# Editing a nanobody against a bacterial SET domain methyltransferase

The nanobody covered a tyrosine-rich surface of helix, strand and loop on its target, a bacterial SET domain-containing protein-lysine N-methyltransferase. All structures and binding effects were computed, not measured.

Target sequence: MEGLEIKNTEQKGRGVFATRDFREGDLIETCHIIECPEQDTELIDRTFLYNYYFNWGPKRNKVAIALGYGSLYNHSYEPNGVYTKDFDKKLLIFKCLKPIKKGEEITVLYRDNPNDKTPVWFEVKK

Starting nanobody: QVQLQESGGGLVQAGGSLRLSCAASEHIFNIYAMGWFRQAPGKEREFVAAIRVEDGSTYYADSVKGRFTISRDNAKRTQYLQMSSLKPEDTAVYYCAAKKLTPGGYFRGRYNYWGQGTQVTVSS

In silico complex, binder last:
């Protein structure tokens, strides 16, 4: 990935870091996604992939795995990046929200899914 | 090191009430939801109730709807389970749990932090 690298963070595992400067509005990465068939959602929820998938679809009732670095951007409540979803082209598009300097971590705000009112739970041991 | 600690369990007669509390020993970053689960002897752990941190939305298992109420004091990072009209079938170890925020944002699924549990026993 041009302008990007994966590095370990002290508290959040791996993260995506800038290897060059980005200006507000710059494209950071265009990620293709794999949309999960609805019948597989319960199975994926029981796997480690639960931590990485995105809600998907106009009603946010589906699940997608982002390719490229898309599932590795960490959350921040004061992000320097933002992502948007293109459902027709099946893309997750990351753009610069505010200036990012070389060496800084690129972060996004993970979005709440208020449409999920019917929880599907599975047992988890510590 | 983060730990969730339940309190308020004990022995109560059928028809009675108990209030469980759950507090974290330290700040837990990026918490999406808090929940209560229970496990009776010889049975699988089951969902009881959950509350979404951001908007306070609540969810209940069918077996406890109308009898149990989950609430949360965000300033204290403490959650509560008010249990009323208790039945012998509610006898179990009750576990507090916390779910971290993920890009999925679904209320369902895996909880990341668990308490040690508190015993609730409902006598007939």
């Amino acid at each position: 990935m041009e302008g990007l690298e994966i590095k370990n963070t002290e508290q959040k595992g791996r993260g995506v870091f800038a290897t060059r400067d980005f200006r507000e509005g710059d494209l950071i990465e265009t990620c293709h996604i794999i949309e999960c068939p609805e019948q597989d959602t319960e199975l994926i929820d029981r796997t480690f992939l639960y931590n990485y998938y995105f809600n998907w679809g106009p009603k946010r009732n589906k699940v997608a795995i982002a390719l490229g670095y898309g599932s590795l951007y960490n959350h921040s409540y004061e992000p320097n990046g933002v992502y948007t979803k293109d459902f027709d082209k099946k893309l997750l598009i990351f753009k610069c929200l505010k200036p990012i300097k070389k060496g800084e971590e690129i972060t996004v705000l993970y979005r709440d899914n208020p449409n999920d009112k019917t929880p599907v739970w599975f047992e988890v041991k510590k | 090191q983060v730990q969730l600690q339940e309190s308020g369990g004990g022995l109560v007669q059928a028809g009675g009430s108990l209030r469980l509390s759950c507090a974290a020993s330290e700040h837990i970053f990026n918490i999406y939801a808090m929940g209560w689960f229970r496990q009776a002897p010889g049975k699988e752990r089951e969902f009881v109730a959950a509350i979404r941190v951001e908007d306070g939305s609540t969810y209940y298992a069918d077996s406890v709807k109308g009898r149990f109420t989950i609430s949360r004091d965000n300033a204290k990072r403490t959650q509560y389970l008010q249990m009323s009209s208790l039945k012998p079938e509610d006898t179990a170890v009750y576990y507090c749990a916390a779910k971290k925020l993920t890009p999925g944002g679904y209320f369902r699924g895996r909880y990341n932090y668990w308490g040690q549990g508190t015993q609730v026993t409902v006598s007939s």

Numbering is sequential along each chain and follows no antibody scheme. Each round edited the reference, meaning the best design so far.

## Round 1: Tyr106→Phe, Asn112→Asp

These CDR3 edits raised predicted affinity and were carried forward. Phe106 still packed against target Tyr53, Asn55 and Val63, although the tyrosine's hydrogen bonds to the backbone of target Arg60 and Lys62 disappeared. Binder Asp112 hydrogen-bonded to target Tyr50, whereas the asparagine had only grazed target Asn51. A carboxylate is a good hydrogen-bond acceptor, but neither edit was tested alone.

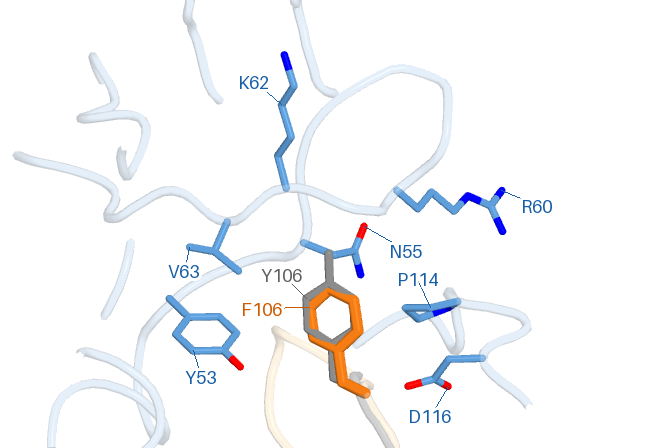
Tyr106→Phe, with the old side chain gray, the new one orange, and target residues including Tyr53, Asn55 and Val63 blue. Here and below, any dashes link polar atoms that lie close in one sampled model; the discussion ignores those that don't recur across predictions.

## Round 2: Phe29→Trp, Asp112→Glu

With these edits the modelled interaction got weaker. In CDR1, Trp29 packed against target Gln11 and Lys12, where phenylalanine had only brushed Gln11. Binder Glu112 kept the hydrogen bond to target Tyr50 and added packing. These gains did not explain the decline.

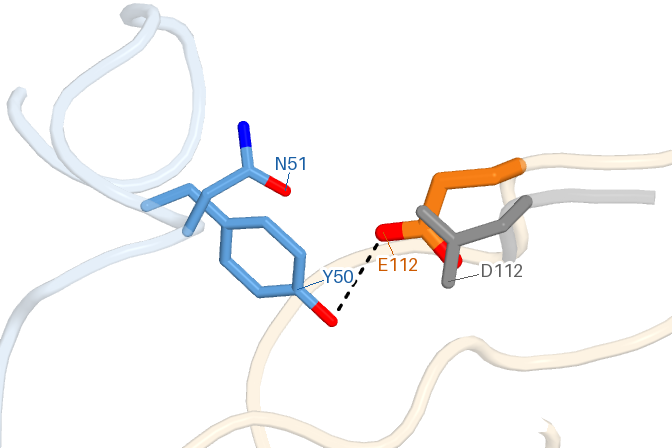
Asp112→Glu beside target Tyr50 and Asn51.

## Round 3: Asn30→Glu, Pro103→Leu, Gly104→Asp, Phe106→Asp

Predicted binding was essentially unchanged by this set, and the reference stayed. In a shifted pose, binder Leu103 retained proline's contacts with target Phe54 and Tyr110. Binder Asp104 and Asp106 formed salt bridges to target Arg60, and Asp104 also to target Lys85. Binder Glu30 remained peripheral. The charge pairs may have offset the loss of Phe106's packing and of Gly104's backbone bond to target Tyr53.

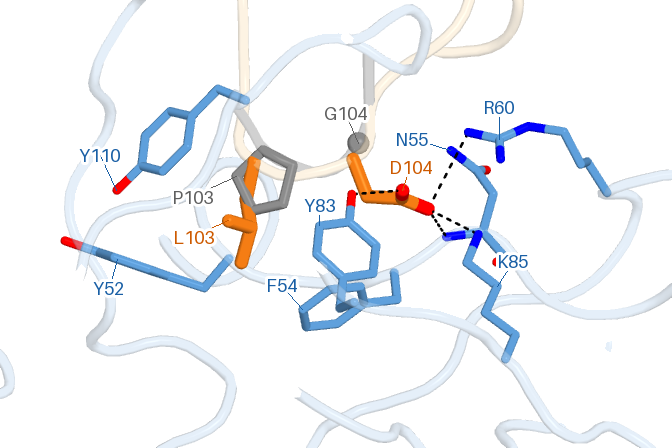
Pro103→Leu and Gly104→Asp among target Phe54, Arg60, Lys85 and Tyr110.

## Round 4: Leu101→Phe, Arg110→Trp

This CDR3 pair underperformed severely in silico and could not be placed reliably. Binder Leu101 had packed against target His75 and Tyr110, while binder Arg110 had bonded to the backbone of target Thr47 and lain against target Tyr50. Rigid aromatics may have fitted these sites poorly.

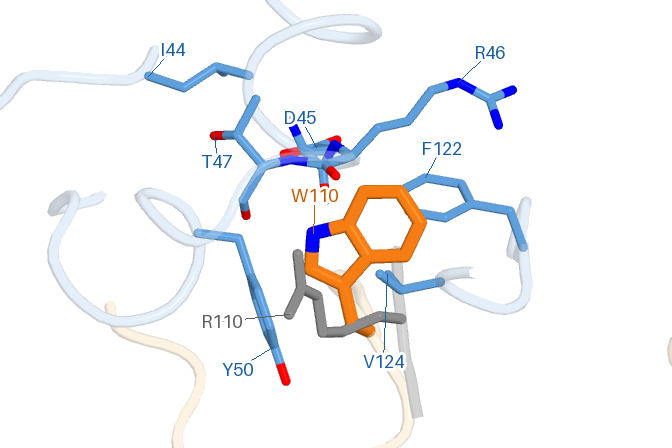
Arg110→Trp, laid onto the earlier pose, near target Thr47 and Tyr50.

## Round 5: Tyr32→Leu, Glu54→Tyr, Phe107→Leu

Together these edits improved predicted binding, yielding a new reference. In CDR2, Tyr54 removed a negative charge near target Asp112, plausibly relieving repulsion. Binder Leu32 gave up tyrosine's hydrogen bond and packing with that aspartate, and binder Leu107 lost a backbone bond to target Asp116, which gained a salt bridge with binder Arg52.

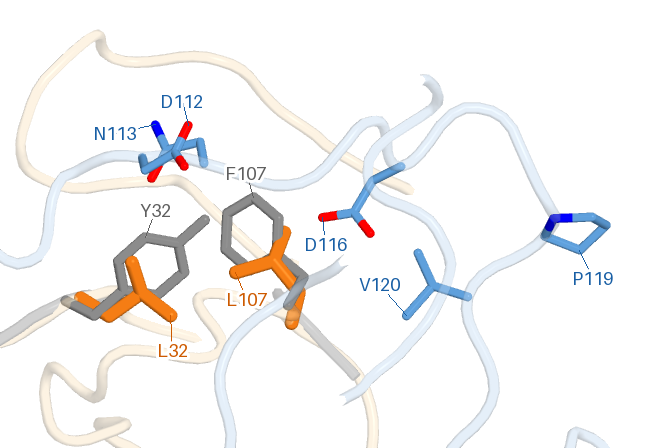
Phe107→Leu and Tyr32→Leu near target Asp112 and Asp116.

## Round 6: Ile28→Leu, Met34→Leu, Arg52→Ile, Gly56→Asp

Predicted affinity was higher with these CDR1 and CDR2 edits, and all were retained. None of the new residues touched the target steadily, and Ile52 surrendered arginine's bonds to target Asn113 and Asp116. The pose shifted, bringing binder Tyr54 against target Tyr77 and binder Arg110 against target Asp45, so the benefit may have been indirect.

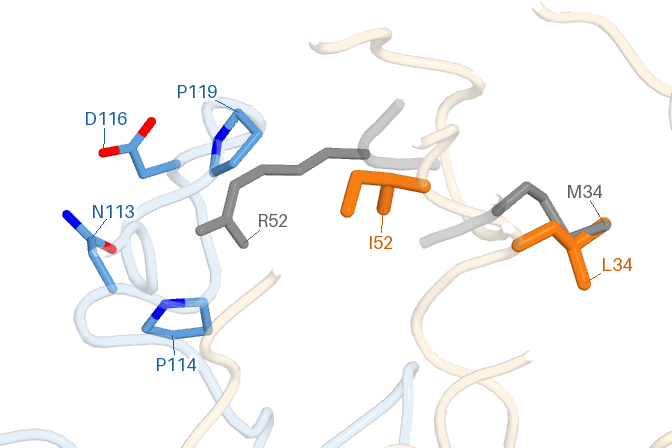
Arg52→Ile and Met34→Leu, with target Asn113 and Asp116.

## Round 7: Tyr54→Glu, Pro103→Arg, Gly104→Ser, Phe106→Tyr

This combination sharply reduced predicted binding. Binder Glu54 still touched target Tyr77, and binder Ser104 kept glycine's backbone bonds. Binder Arg103 added hydrogen bonds to the backbone of target Asn51, Ser71 and Tyr73, but the pose moved and binder Tyr106 lost phenylalanine's packing. Enclosing a charge among target Tyr52, Phe54 and Tyr110 may have cost more than the new bonds repaid.

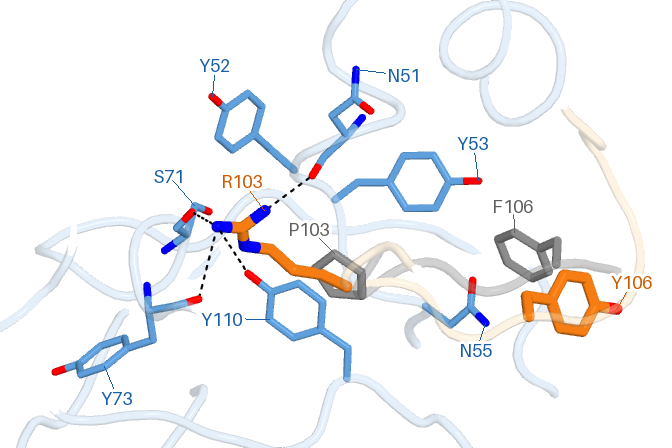
Pro103→Arg and Phe106→Tyr near target Asn51, Tyr52, Asn55 and Tyr110.

## Round 8: Gly104→Ser, Phe106→Tyr

On their own these edits also underperformed in silico, though less severely, implicating binder Glu54 or Arg103 in the preceding round's larger loss. Binder Ser104 added packing with target Tyr53. Binder Tyr106 regained its bonds to the backbone of target Arg60 and Lys62 but left target Val63 and Phe122. Consistent with round 1, the hydroxyl's bonds offered no evident advantage.

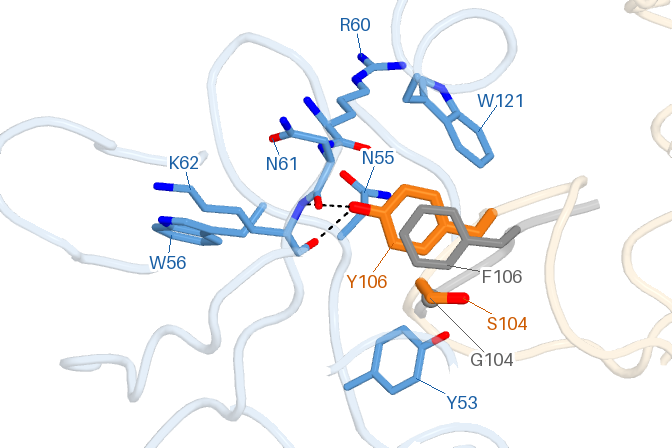
Phe106→Tyr and Gly104→Ser beside target Tyr53, Asn55, Arg60 and Lys62.

## Round 9: Gly104→Asn, Gly105→Phe

Replacing both CDR3 glycines lowered predicted affinity. Binder Asn104 added a hydrogen bond to target Tyr53, and binder Phe105 reached target Tyr110, Arg111 and Asp112, where glycine had lacked stable contacts. However, the pose shifted and binder Thr102 left target Tyr50. Glycine permits unusual backbone angles, which this loop may have favored.

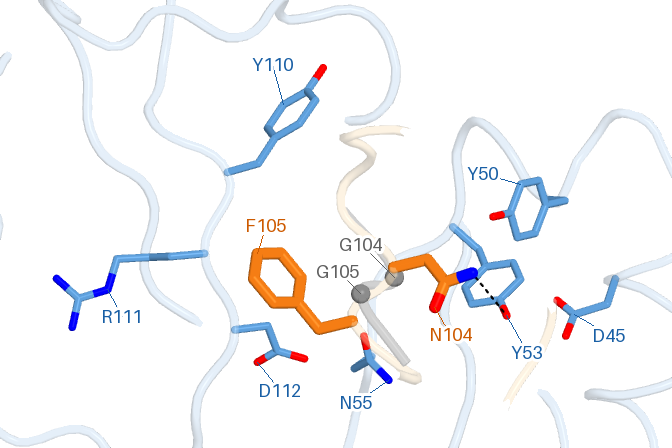
Gly104→Asn and Gly105→Phe near target Tyr53, Tyr110, Arg111 and Asp112.

## Round 10: Pro103→Thr, Gly104→Leu

The modelled interaction became far weaker with these edits, leaving no dependable pose. Binder Pro103 had rested against target Phe54 and Tyr110, and binder Gly104 had bonded through its backbone to target Tyr53 and Asn55. Exchanging a rigid ring and a minimal residue for branched side chains may have distorted the turn.

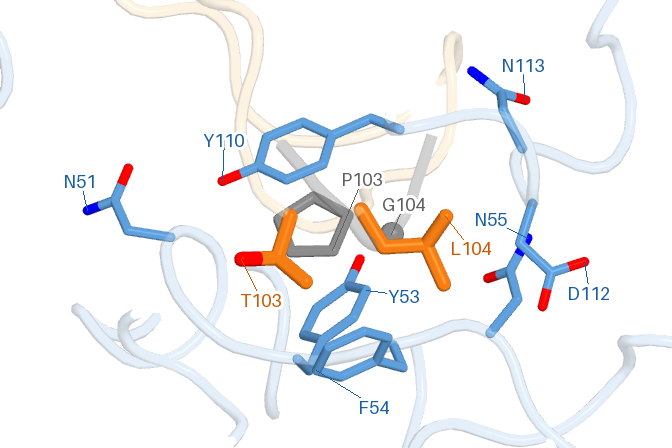
Pro103→Thr and Gly104→Leu with target Tyr53, Phe54, Asn55 and Tyr110.

## Round 11: Leu101→Arg, Pro103→Glu, Phe106→Leu, Gly109→Ala

Predicted binding fell steeply for this set, and its placement was uncertain. Binder positions 101 and 103, both previously packed against aromatic target residues, became charged, probably at a desolvation cost. The edits also removed the ring that had met target Tyr53 and Val63, and enlarged a glycine that had skimmed target Asp45.

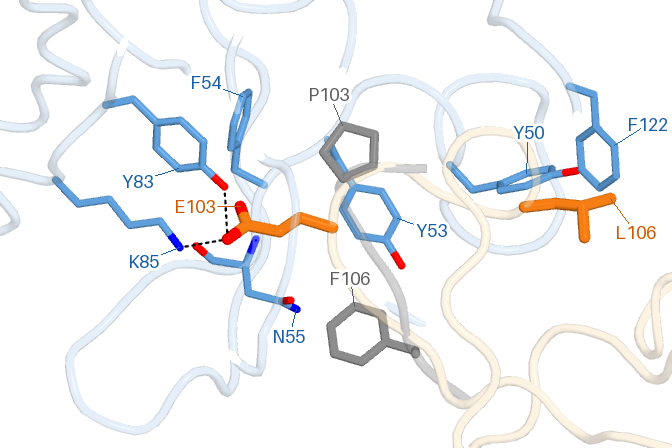
Pro103→Glu and Phe106→Leu near target Tyr53, Phe54 and Asn55.

## Round 12: Ile31→Val, Tyr54→Arg

This variant outperformed the reference in silico and replaced it. Both edits loosened contact with target Tyr77: binder Val31 lost a faint touch, and binder Arg54 merely brushed the ring that tyrosine had packed against. As the pose shifted, binder Phe106 gained target Thr41 and Asn61, and the backbone bond to target Asn55 passed from binder Gly104 to Gly105. Reseating of CDR3 may have accounted for the gain.

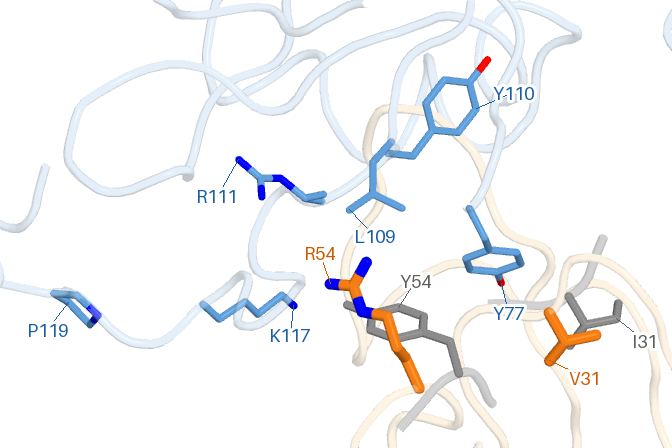
Tyr54→Arg and Ile31→Val near target Tyr77 and Arg111.

## Round 13: Ile52→Phe, Arg54→Lys, Pro103→Thr, Arg108→Glu

These edits gave much lower predicted affinity and no trustworthy pose. Binder Ile52, Arg54 and Arg108 had made little or no contact, whereas Pro103 had nestled among target Tyr52, Phe54 and Tyr110. As in round 10, suspicion fell on polar threonine at this aromatic site, although it was never isolated.

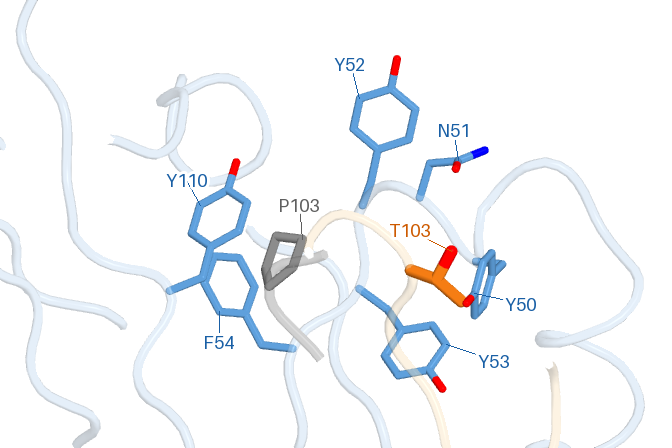
Pro103→Thr, laid onto the earlier pose, among target Tyr52, Phe54 and Tyr110.

## Round 14: Tyr59→Ile, Leu101→Pro, Arg110→His

Predicted binding was greatly reduced by these edits, and the pose was unresolved. Binder Tyr59, in CDR2, had lacked lasting contacts. Proline at binder position 101 may have bent the loop and forfeited packing with target His75 and Tyr110. Histidine probably lacked arginine's reach to the backbone of target Asp45 and Thr47.

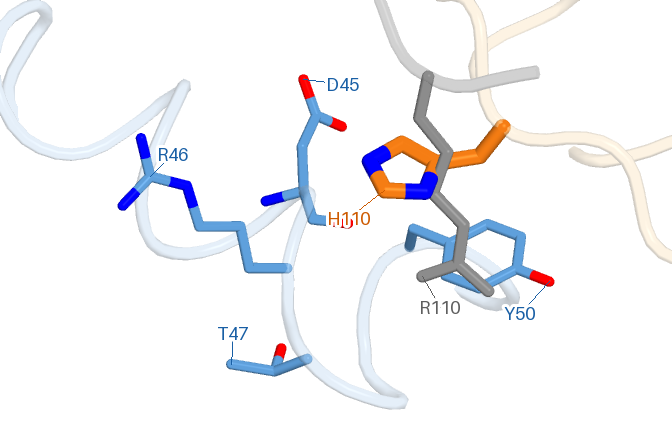
Arg110→His beside target Asp45, Thr47 and Tyr50.

## Round 15: Leu107→Glu, Gly109→Val

This CDR3 pair made the modelled interaction much weaker. At positions that had scarcely touched the target, binder Glu107 formed a salt bridge with target Arg60, and binder Val109 packed against target Trp121 and Phe122. Yet the pose shifted, binder Phe106 left target Thr41 and Tyr53, and binder Gly105 released target Asn55. The new contacts apparently displaced more valuable ones.

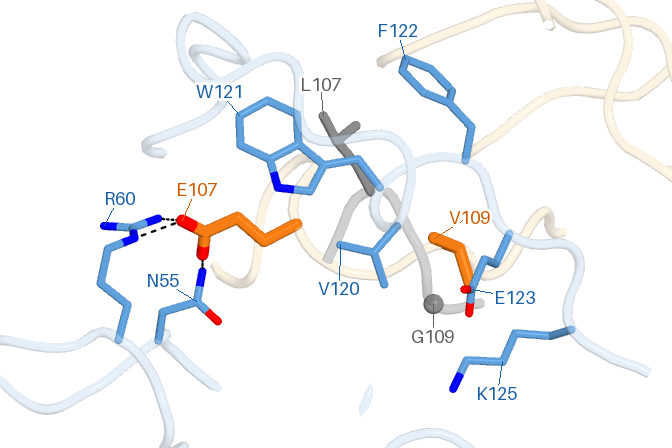
Leu107→Glu and Gly109→Val near target Arg60, Trp121 and Phe122.

## Round 16: Arg54→Gln, Phe106→Met

Predicted affinity was lower with this pair. Binder Gln54 packed against target Tyr77, more closely than arginine had. In a shifted pose, binder Met106 touched only target Asn55, abandoning phenylalanine's contacts with target Thr41, Tyr53, Asn61 and Val63. A flexible chain probably covered this patch less well than a flat ring.

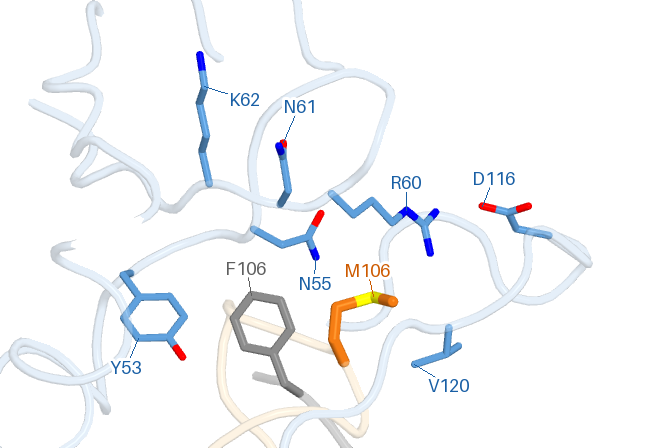
Phe106→Met near target Tyr53, Asn55 and Asn61.

## The final design

The best design came from round 12 and included the edits of rounds 1, 5 and 6. It far outperformed the starting nanobody in silico, with a confidently predicted interface.

Final nanobody: QVQLQESGGGLVQAGGSLRLSCAASEHLFNVLALGWFRQAPGKEREFVAAIIVRDDSTYYADSVKGRFTISRDNAKRTQYLQMSSLKPEDTAVYYCAAKKLTPGGFLRGRYDYWGQGTQVTVSS

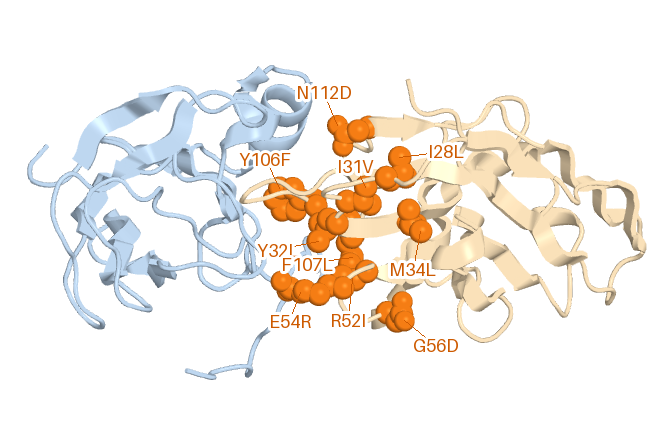
The final complex, with the target pale blue, the binder pale orange, and side chains that differ from the start as orange spheres.

## What the predictions favored

CDR3 carried the interface, and because edits came in groups, preferences at single positions remained inferences. The predictions favored nonpolar residues against the target's aromatics: binder Leu101 on target His75 and Tyr110, and binder Pro103 among target Tyr52, Phe54 and Tyr110. Binder Phe106 suited the patch around target Tyr53 and Val63, while glycines at binder positions 104 and 105 supplied backbone bonds to target Tyr53 and Asn55.

Target Tyr50 drew hydrogen bonds from binder Lys99 and the short carboxylate of binder Asp112. Binder position 110 favored a long hydrogen-bond donor, arginine, reaching the backbone of target Asp45 and Thr47.

The predictions disfavored variants that replaced binder Leu101 or Arg110, put polar or charged residues at position 103, or enlarged the CDR3 glycines. Round 3, with leucine at 103 and aspartates paired with target Arg60, only broke even. Edits in CDR1 and CDR2 were often tolerated, whereas added contacts brought no predicted gain when they unseated CDR3.